The target is an HTH arsR-type domain-containing protein.

Target sequence: MSNETRRLIRDRIDRDPGIHFRALTRALDLATGQVQYHLRRLDDVTAETVNGRTHYYPPEYDGWERRVIALLRRETARDVVTTLFETDGARPDAVADRLGIARSTLEHHLDGLVEHDVVEKRREAGRVTLELVDPAETARLVRELDPSLPARLTDRFERLVDNLLESPE

Starting nanobody, numbered sequentially along the chain: QVQLVESGGGLVQPGGSLRLSCAASGSISIFNLMGWYRQAPGEQRESVASMNKAGETNYADSVKGRFTISRDNAKNTVALQMNSLKPEDTAVYYCHARLYRSDGRLDYWGQGTQVTVSS

A model of the two together, with the target as the first chain:
């Protein structure tokens, strides 16, 4: 038996991929036990634990995408990724300067982004350049979390999707 | 644009089997999610089974162990093998695909195929 509460939970997860458990209970003003009961009964929701918090996703996101979404719920992480997409890579100092953040703040977010294969550090002759591991997929995920992204990023993403549709495998 | 065409529906006795197939007009590898929904008269459409790009599957509890979703990228088809069918499985079954574009998420639906489980 499905009911209105279970549908509300599912719909919220669809609109807010990667929402963690406590945020879900607060957003819907539901008791913890109600949410747990219905989550156990939702067959089209995937749970994944990232940094000690359980996040909930619609089924279209795979393991890497789920971890990226969890990381990009932090605004600074999104800004780092957006900057690297716009610059097609950048040195850490350039990223920190552009974002107006301390280098230590940047390194904090980079730790997670590198650990989960979102950003890679390329080292040549003692110099470090930051690059996105998968720019196209990362840009798609960033757009899903913040549709107000700059038009330049939107145009690049649109062209990548259009190419996929016009070039069958 | 993208068209999804279901086949394989019909009338079957309880305990029988049917295999639904969904042919896509283009490469199915581009879809973030493909799957099957069903809707019985007077009820809301519900998810039955789905598969993402990585091949991870999800099933409604009511069909676990009885239904199997699969895909064939070479034929651009997604199939639903339905075994041990029950009268409560009677519904119109819809093929579903989800794709992301720059202007948002797109959902594509087939026209549906009727499955009737009755003696």
């Amino acid at each position: 038996m499905s009911n209105e509460t279970r549908r509300l939970i599912r719909d919220r997860i669809d609109r807010d991929p990667g929402i963690h458990f406590r945020a879900l209970t607060r957003a819907l003003d539901l008791a913890t036990g109600q949410v747990q009961y219905h989550l156990r009964r939702l067959d089209d929701v995937t749970a994944e634990t990232v940094n000690g918090r359980t996040h909930y996703y619609p089924p279209e996101y795979d393991g890497w995408e789920r971890r990226v979404i969890a990381l990009l719920r932090r605004e600074t992480a999104r800004d780092v990724v957006t900057t690297l997409f716009e610059t097609d890579g950048a040195r850490p100092d350039a990223v920190a300067d552009r974002l107006g953040i301390a280098r230590s703040t940047l390194e904090h977010h980079l730790d997670g982004l590198v650990e989960h294969d979102v950003v890679e550090k390329r080292r040549e002759a003692g110099r470090v350049t930051l690059e996105l591991v998968d720019p196209a997929e990362t840009a798609r995920l960033v757009r899903e979390l913040d549709p107000s992204l700059p038009a330049r990023l939107t145009d690049r993403f649109e062209r990548l999707v259009d190419n996929l549709l016009e070039s069958p495998e | 644009q993208v068209q999804l065409v279901e086949s394989g529906g019909g009338l079957v006795q309880p305990g029988g089997s049917l295999r639904l197939s969904c042919a896509a007009s283009g490469s199915i590898s581009i879809f973030n999610l493909m799957g099957w929904y069903r809707q019985a008269p007077g009820e809301q459409r519900e998810s039955v089974a789905s598969m993402n790009k990585a091949g991870e599957t999800n099933y409604a509890d009511s069909v676990k162990g009885r239904f199997t979703i699969s895909r064939d990228n070479a034929k651009n088809t997604v199939a639903l093998q339905m075994n041990s069918l029950k009268p409560e499985d009677t519904a119109v079954y819809y093929c579903h695909a989800r794709l992301y574009r720059s202007d948002g998420r797109l959902d594509y639906w087939g026209q549906g195929t009727q499955v009737t489980v009755s003696s």

All structures and binding effects here are computed predictions, not experimental measurements.

## Mutant 1: R105→K

What does R105→K in the binder's CDR3 do?

Result: Predicted binding is improved, and this mutant becomes the reference, the design to beat. Arginine forms a salt bridge with target D14, whereas lysine pairs with target E60. The positive charge is kept, but the slimmer side chain may place it better between these acids.

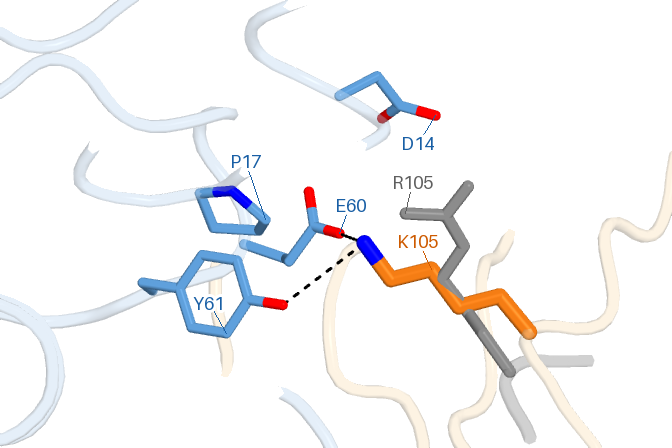
R105→K near target D14 and E60, with the old side chain gray, the new one orange and target residues blue. These views use one predicted model apiece and draw its polar contacts as dashes; the text goes by what most predictions agree on, which may be fewer bonds.

## Mutant 2: S29→I

Does S29→I in CDR1 make a difference?

Result: Predicted binding is unchanged, so the reference stays. Neither residue touches the target consistently, which probably leaves the added hydrophobic surface with nothing to cover.

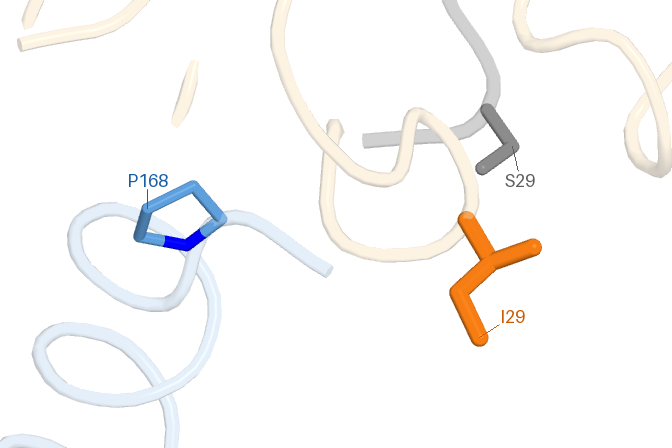
S29→I with target P168.

## Mutant 3: E56→R

What happens when E56→R reverses a charge in CDR2?

Result: Predicted binding is greatly reduced. Glutamate lies against target D62 and forms a salt bridge with target R66. The mutant cannot be placed reliably on the target, plausibly because an attraction to R66 becomes a repulsion.

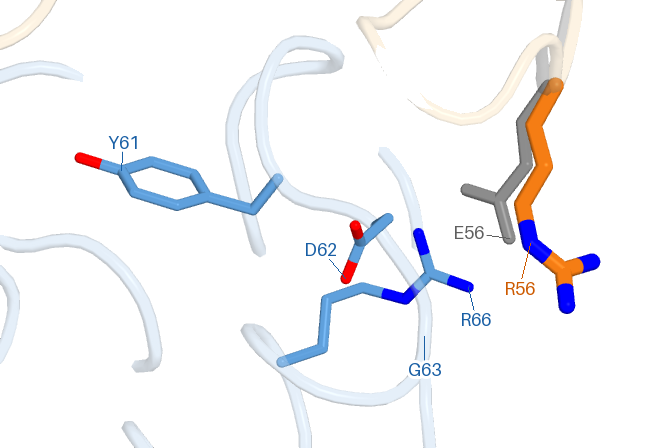
E56→R laid onto the reference pose, near target D62 and R66.

## Mutant 4: A54→R, D103→G, K105→R

How does A54→R in CDR2 combine with D103→G and K105→R in CDR3?

Result: Predicted binding is sharply reduced, and no dependable pose emerges. In the reference, binder A54 rests on target D62, binder D103 has no lasting contact, and binder K105 pairs with target E60. Undoing the first mutation probably costs something, but crowding at 54 or a looser loop from glycine could also contribute.

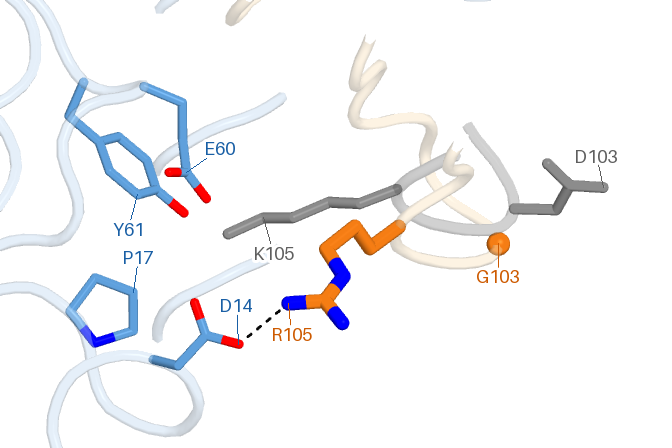
K105→R and D103→G with target D14 and E60.

## Mutant 5: Y100→L

What follows from Y100→L in CDR3?

Result: Predicted binding is greatly improved, making this the new reference. Tyrosine lies against target R140 and E144, while leucine nestles among target E60, Y61 and R140. Even charged residues offer nonpolar carbon stems, which a compact leucine may fit better.

The change also spreads. Binder V2 and F31 now reach target L165, and binder R98 presses against target E60. Binder S102 loses its backbone hydrogen bond to target R143 and some packing on E158.

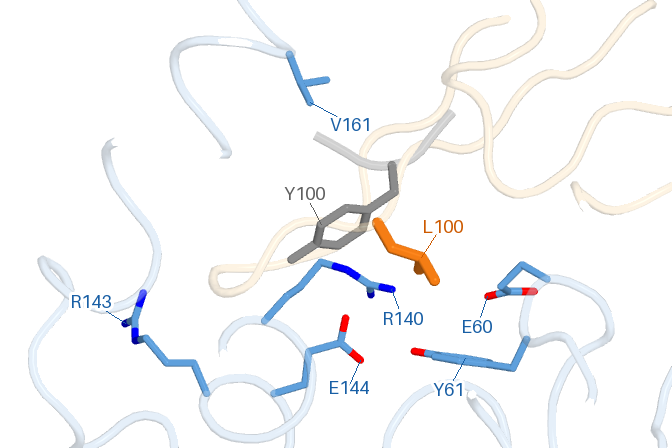
Y100→L among target E60, Y61, R140 and E144.

## Mutant 6: E56→Y, R101→H, S102→D

What if E56→Y in CDR2 accompanies R101→H and S102→D in CDR3?

Result: Predicted binding is greatly reduced, with no trustworthy pose. In the reference, binder E56 and R101 form salt bridges with target R66 and D162 respectively, and binder S102 hydrogen-bonds to target R143, T154 and E158. The mutations remove both charged partners and could put an acid beside E158, but their effects cannot be separated.

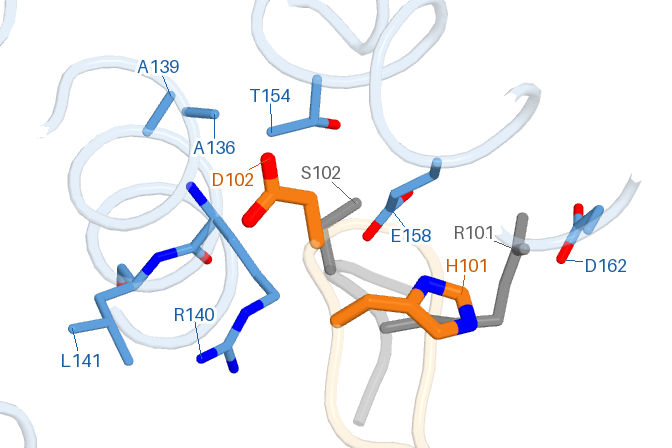
S102→D and R101→H laid onto the reference pose, near target T154, E158 and D162.

## Mutant 7: S102→F

How does S102→F, an aromatic ring in CDR3, fare?

Result: Predicted binding is essentially unchanged, and serine stays. Its hydrogen bonds give way to ring packing against target A139, R140, R143, T154 and F157, plus a backbone hydrogen bond to R143. Binder V2, I30 and F31 leave target L165. Gains and losses appear to cancel.

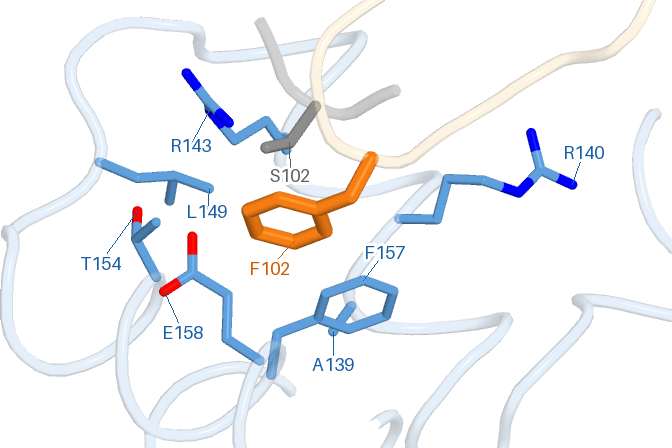
S102→F among target A139, R140, R143, T154 and F157.

## Mutant 8: N32→D

What is the effect of N32→D in CDR1?

Result: Predicted binding is reduced by a wide margin, and the mutant finds no convincing pose. Asparagine only grazes target E60, E65 and R140. Aspartate is nearly the same shape, so repulsion from the two glutamates is the likely cause.

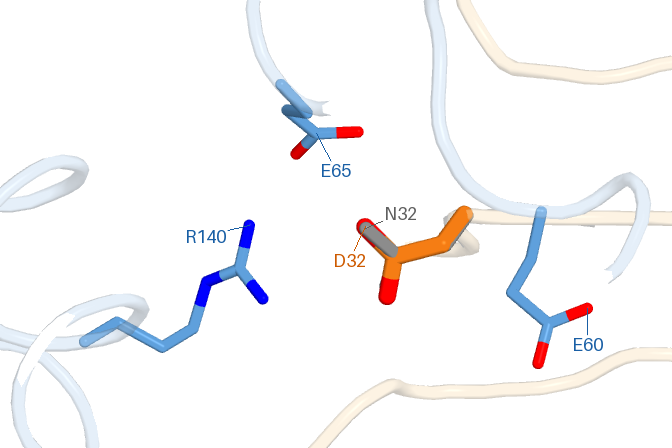
N32→D laid onto the reference pose, near target E60, E65 and R140.

## Mutant 9: R101→M

What does removing a CDR3 charge with R101→M do?

Result: Predicted binding is unchanged, so arginine is retained. It lies along target E158 and pairs with target D162, whereas methionine leans on target V161. Binder V2 and F31 also lose target L165. Hydrophobic contact can apparently stand in for this salt bridge.

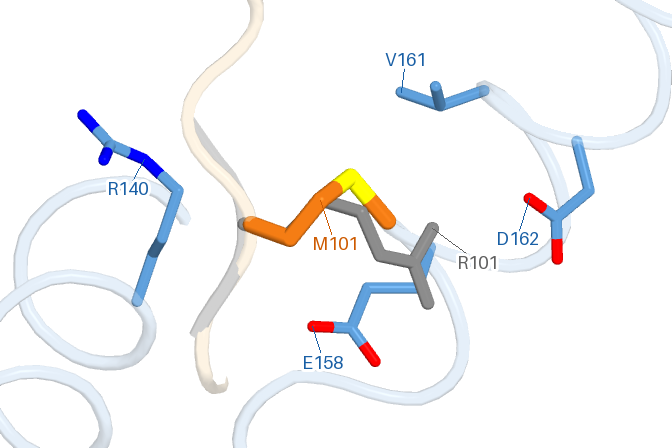
R101→M beside target E158, V161 and D162.

## Mutant 10: N32→R, Y59→N, R98→H

How do N32→R in CDR1, Y59→N in CDR2 and R98→H in CDR3 act together?

Result: Predicted binding is strongly reduced. Binder R32 gains a salt bridge with target E65 but approaches the like-charged target R140. Binder H98 trades arginine's salt bridges with target D14 and E60 for a hydrogen bond to E60. Binder position 59 only brushes target D43 either way.

Binder V2 and F31 also leave target L165, and binder L99 leaves target V161. The charge clash is one suspect, though no mutation is isolated.

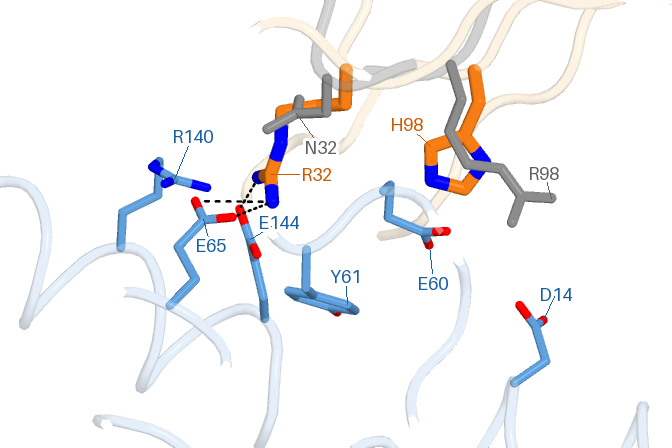
N32→R and R98→H with target D14, E60, E65 and R140.

## Mutant 11: F31→R

What comes of F31→R in CDR1?

Result: Predicted binding is reduced. Phenylalanine rests on target L165, arginine finds no stable partner, and binder V2 loses L165 too. A charge probably suits this nonpolar patch poorly. Mutants 7 and 9 shed the same contacts without a net cost, however, so their loss is an incomplete explanation.

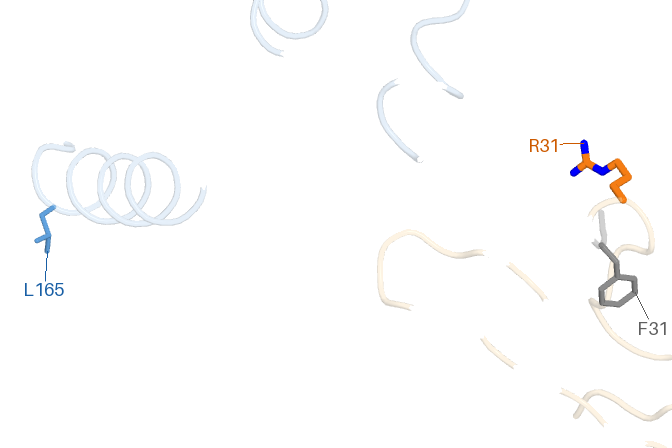
F31→R with target L165.

## Mutant 12: R101→W, S102→T, Y108→Q

What do R101→W, S102→T and Y108→Q do in CDR3?

Result: Together they reduce predicted binding. Binder W101 covers target V161 and L165 instead of pairing with D162. Binder T102 touches target F157 and E158 without serine's hydrogen bonds, and binder Q108 loses tyrosine's faint contact with L165.

Binder D103 gains a salt bridge with target R143, while binder V2 and F31 leave L165. The losses seem to dominate, but no single mutation can be blamed.

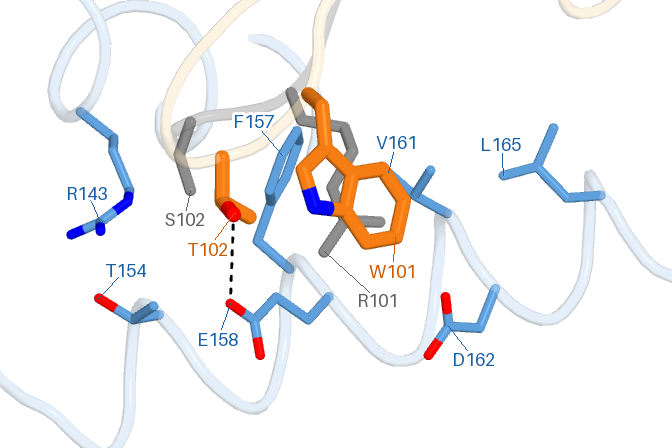
S102→T and R101→W near target F157, E158, V161 and L165.

## Mutant 13: K105→Y

How does the design respond to K105→Y in CDR3?

Result: Predicted binding is reduced. In the current reference, lysine bridges target D14 and E60 and hydrogen-bonds to the D14 backbone. Tyrosine only skims D14, and binder S102 loses its hydrogen bond to target R143. This acidic spot seems to want a positive charge.

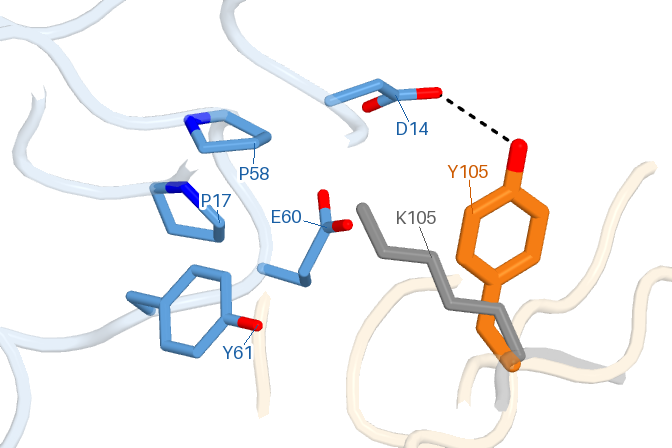
K105→Y near target D14 and E60.

## Mutant 14: N52→I

What changes with N52→I in CDR2?

Result: Predicted binding is reduced. Asparagine lies against target E60 and hydrogen-bonds to the backbone of target P59. Isoleucine touches target E60 and D62, but its side chain cannot make that bond, which likely explains the decline. Binder N58 gains a hydrogen bond to the target D43 backbone, while binder A54 leaves target D62.

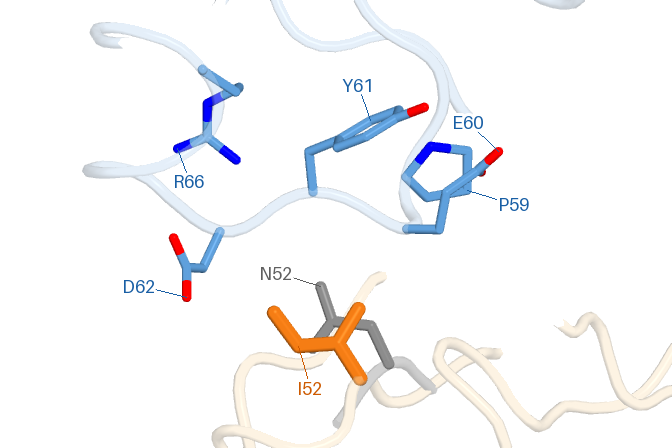
N52→I beside target P59, E60 and D62.

## Mutant 15: S102→P

What happens with S102→P in CDR3?

Result: Predicted binding is about unchanged, and the reference stands. Proline replaces serine's hydrogen bonds with packing on target R140, R143 and F157, while binder R101 no longer lies along target E158. As with phenylalanine, nonpolar contact seems to compensate.

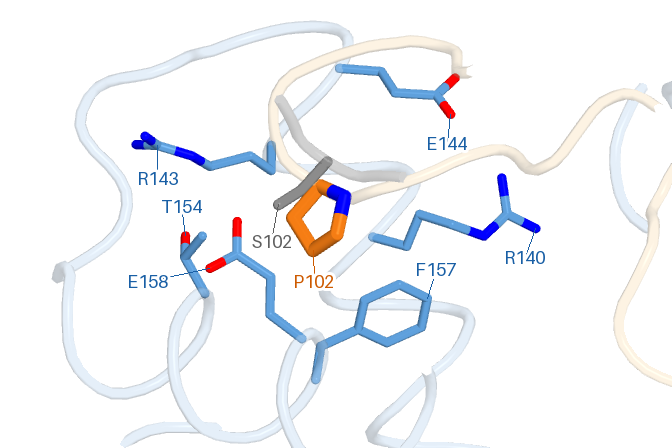
S102→P near target R140, R143 and F157.

## Mutant 16: A54→G, N58→F, R98→L

How do A54→G and N58→F in CDR2 combine with R98→L in CDR3?

Result: Predicted binding is improved, and all three mutations enter the reference. Binder F58 settles on target P59, which asparagine only grazed, and aromatic rings often stack well on proline. Binder L98 still rests on target E60 but gives up the salt bridges with D14 and E60. Binder G54 retains only a trace of alanine's contact with target D62.

Binder I30 gains target L164, while binder S102 loses its hydrogen bond to target R143. Added nonpolar contact may drive the gain, but credit belongs to the combination.

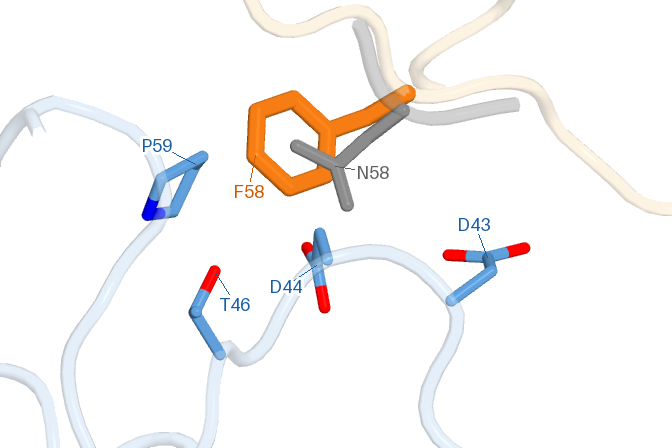
N58→F with target D43, D44 and P59.

## The resulting design

Mutant 16 is the best overall, carrying A54→G, N58→F, R98→L, Y100→L and K105 from R105→K. Its interface is modelled with confidence, and its predicted binding is greatly improved over the start.

Final sequence: QVQLVESGGGLVQPGGSLRLSCAASGSISIFNLMGWYRQAPGEQRESVASMNKGGETFYADSVKGRFTISRDNAKNTVALQMNSLKPEDTAVYYCHALLLRSDGKLDYWGQGTQVTVSS

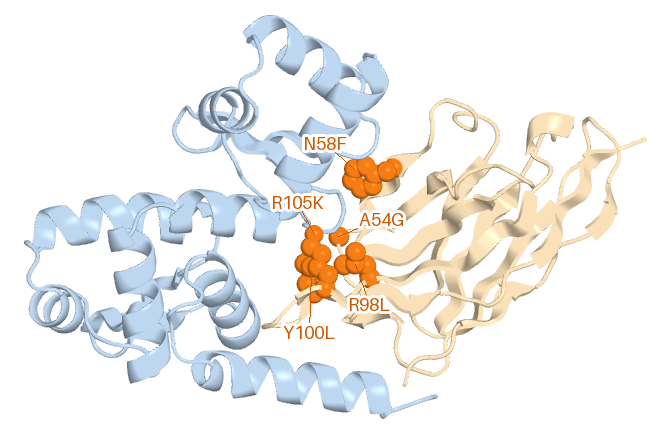
The whole final complex, with the target pale blue, the binder pale orange and side chains that differ from the start as orange spheres.

## What this target wants

The predictions favor close packing around the target's P59–Y61 loop, held by binder N32, L33, N52, F58, L98 and L100. Leucine in place of tyrosine at 100 is the clearest gain, while F58 and L98 are supported only as part of a combination.

They also favor matched polar partners: lysine at binder 105 for target D14 and E60, glutamate at 56 for target R66, and asparagine at 52 for the target P59 backbone. Binder K53 adds a salt bridge with target E137, though it is never varied.

Along the target's T154–L165 helix, binder I30 and L99 supply hydrophobic contact. Binder 101 accepts arginine or methionine, and 102 accepts serine, phenylalanine or proline, with little predicted difference.

The predictions argue against arginine at binder 31 or 56, isoleucine at 52 and tyrosine at 105. They favor keeping position 32 neutral, since the target presents both charges there.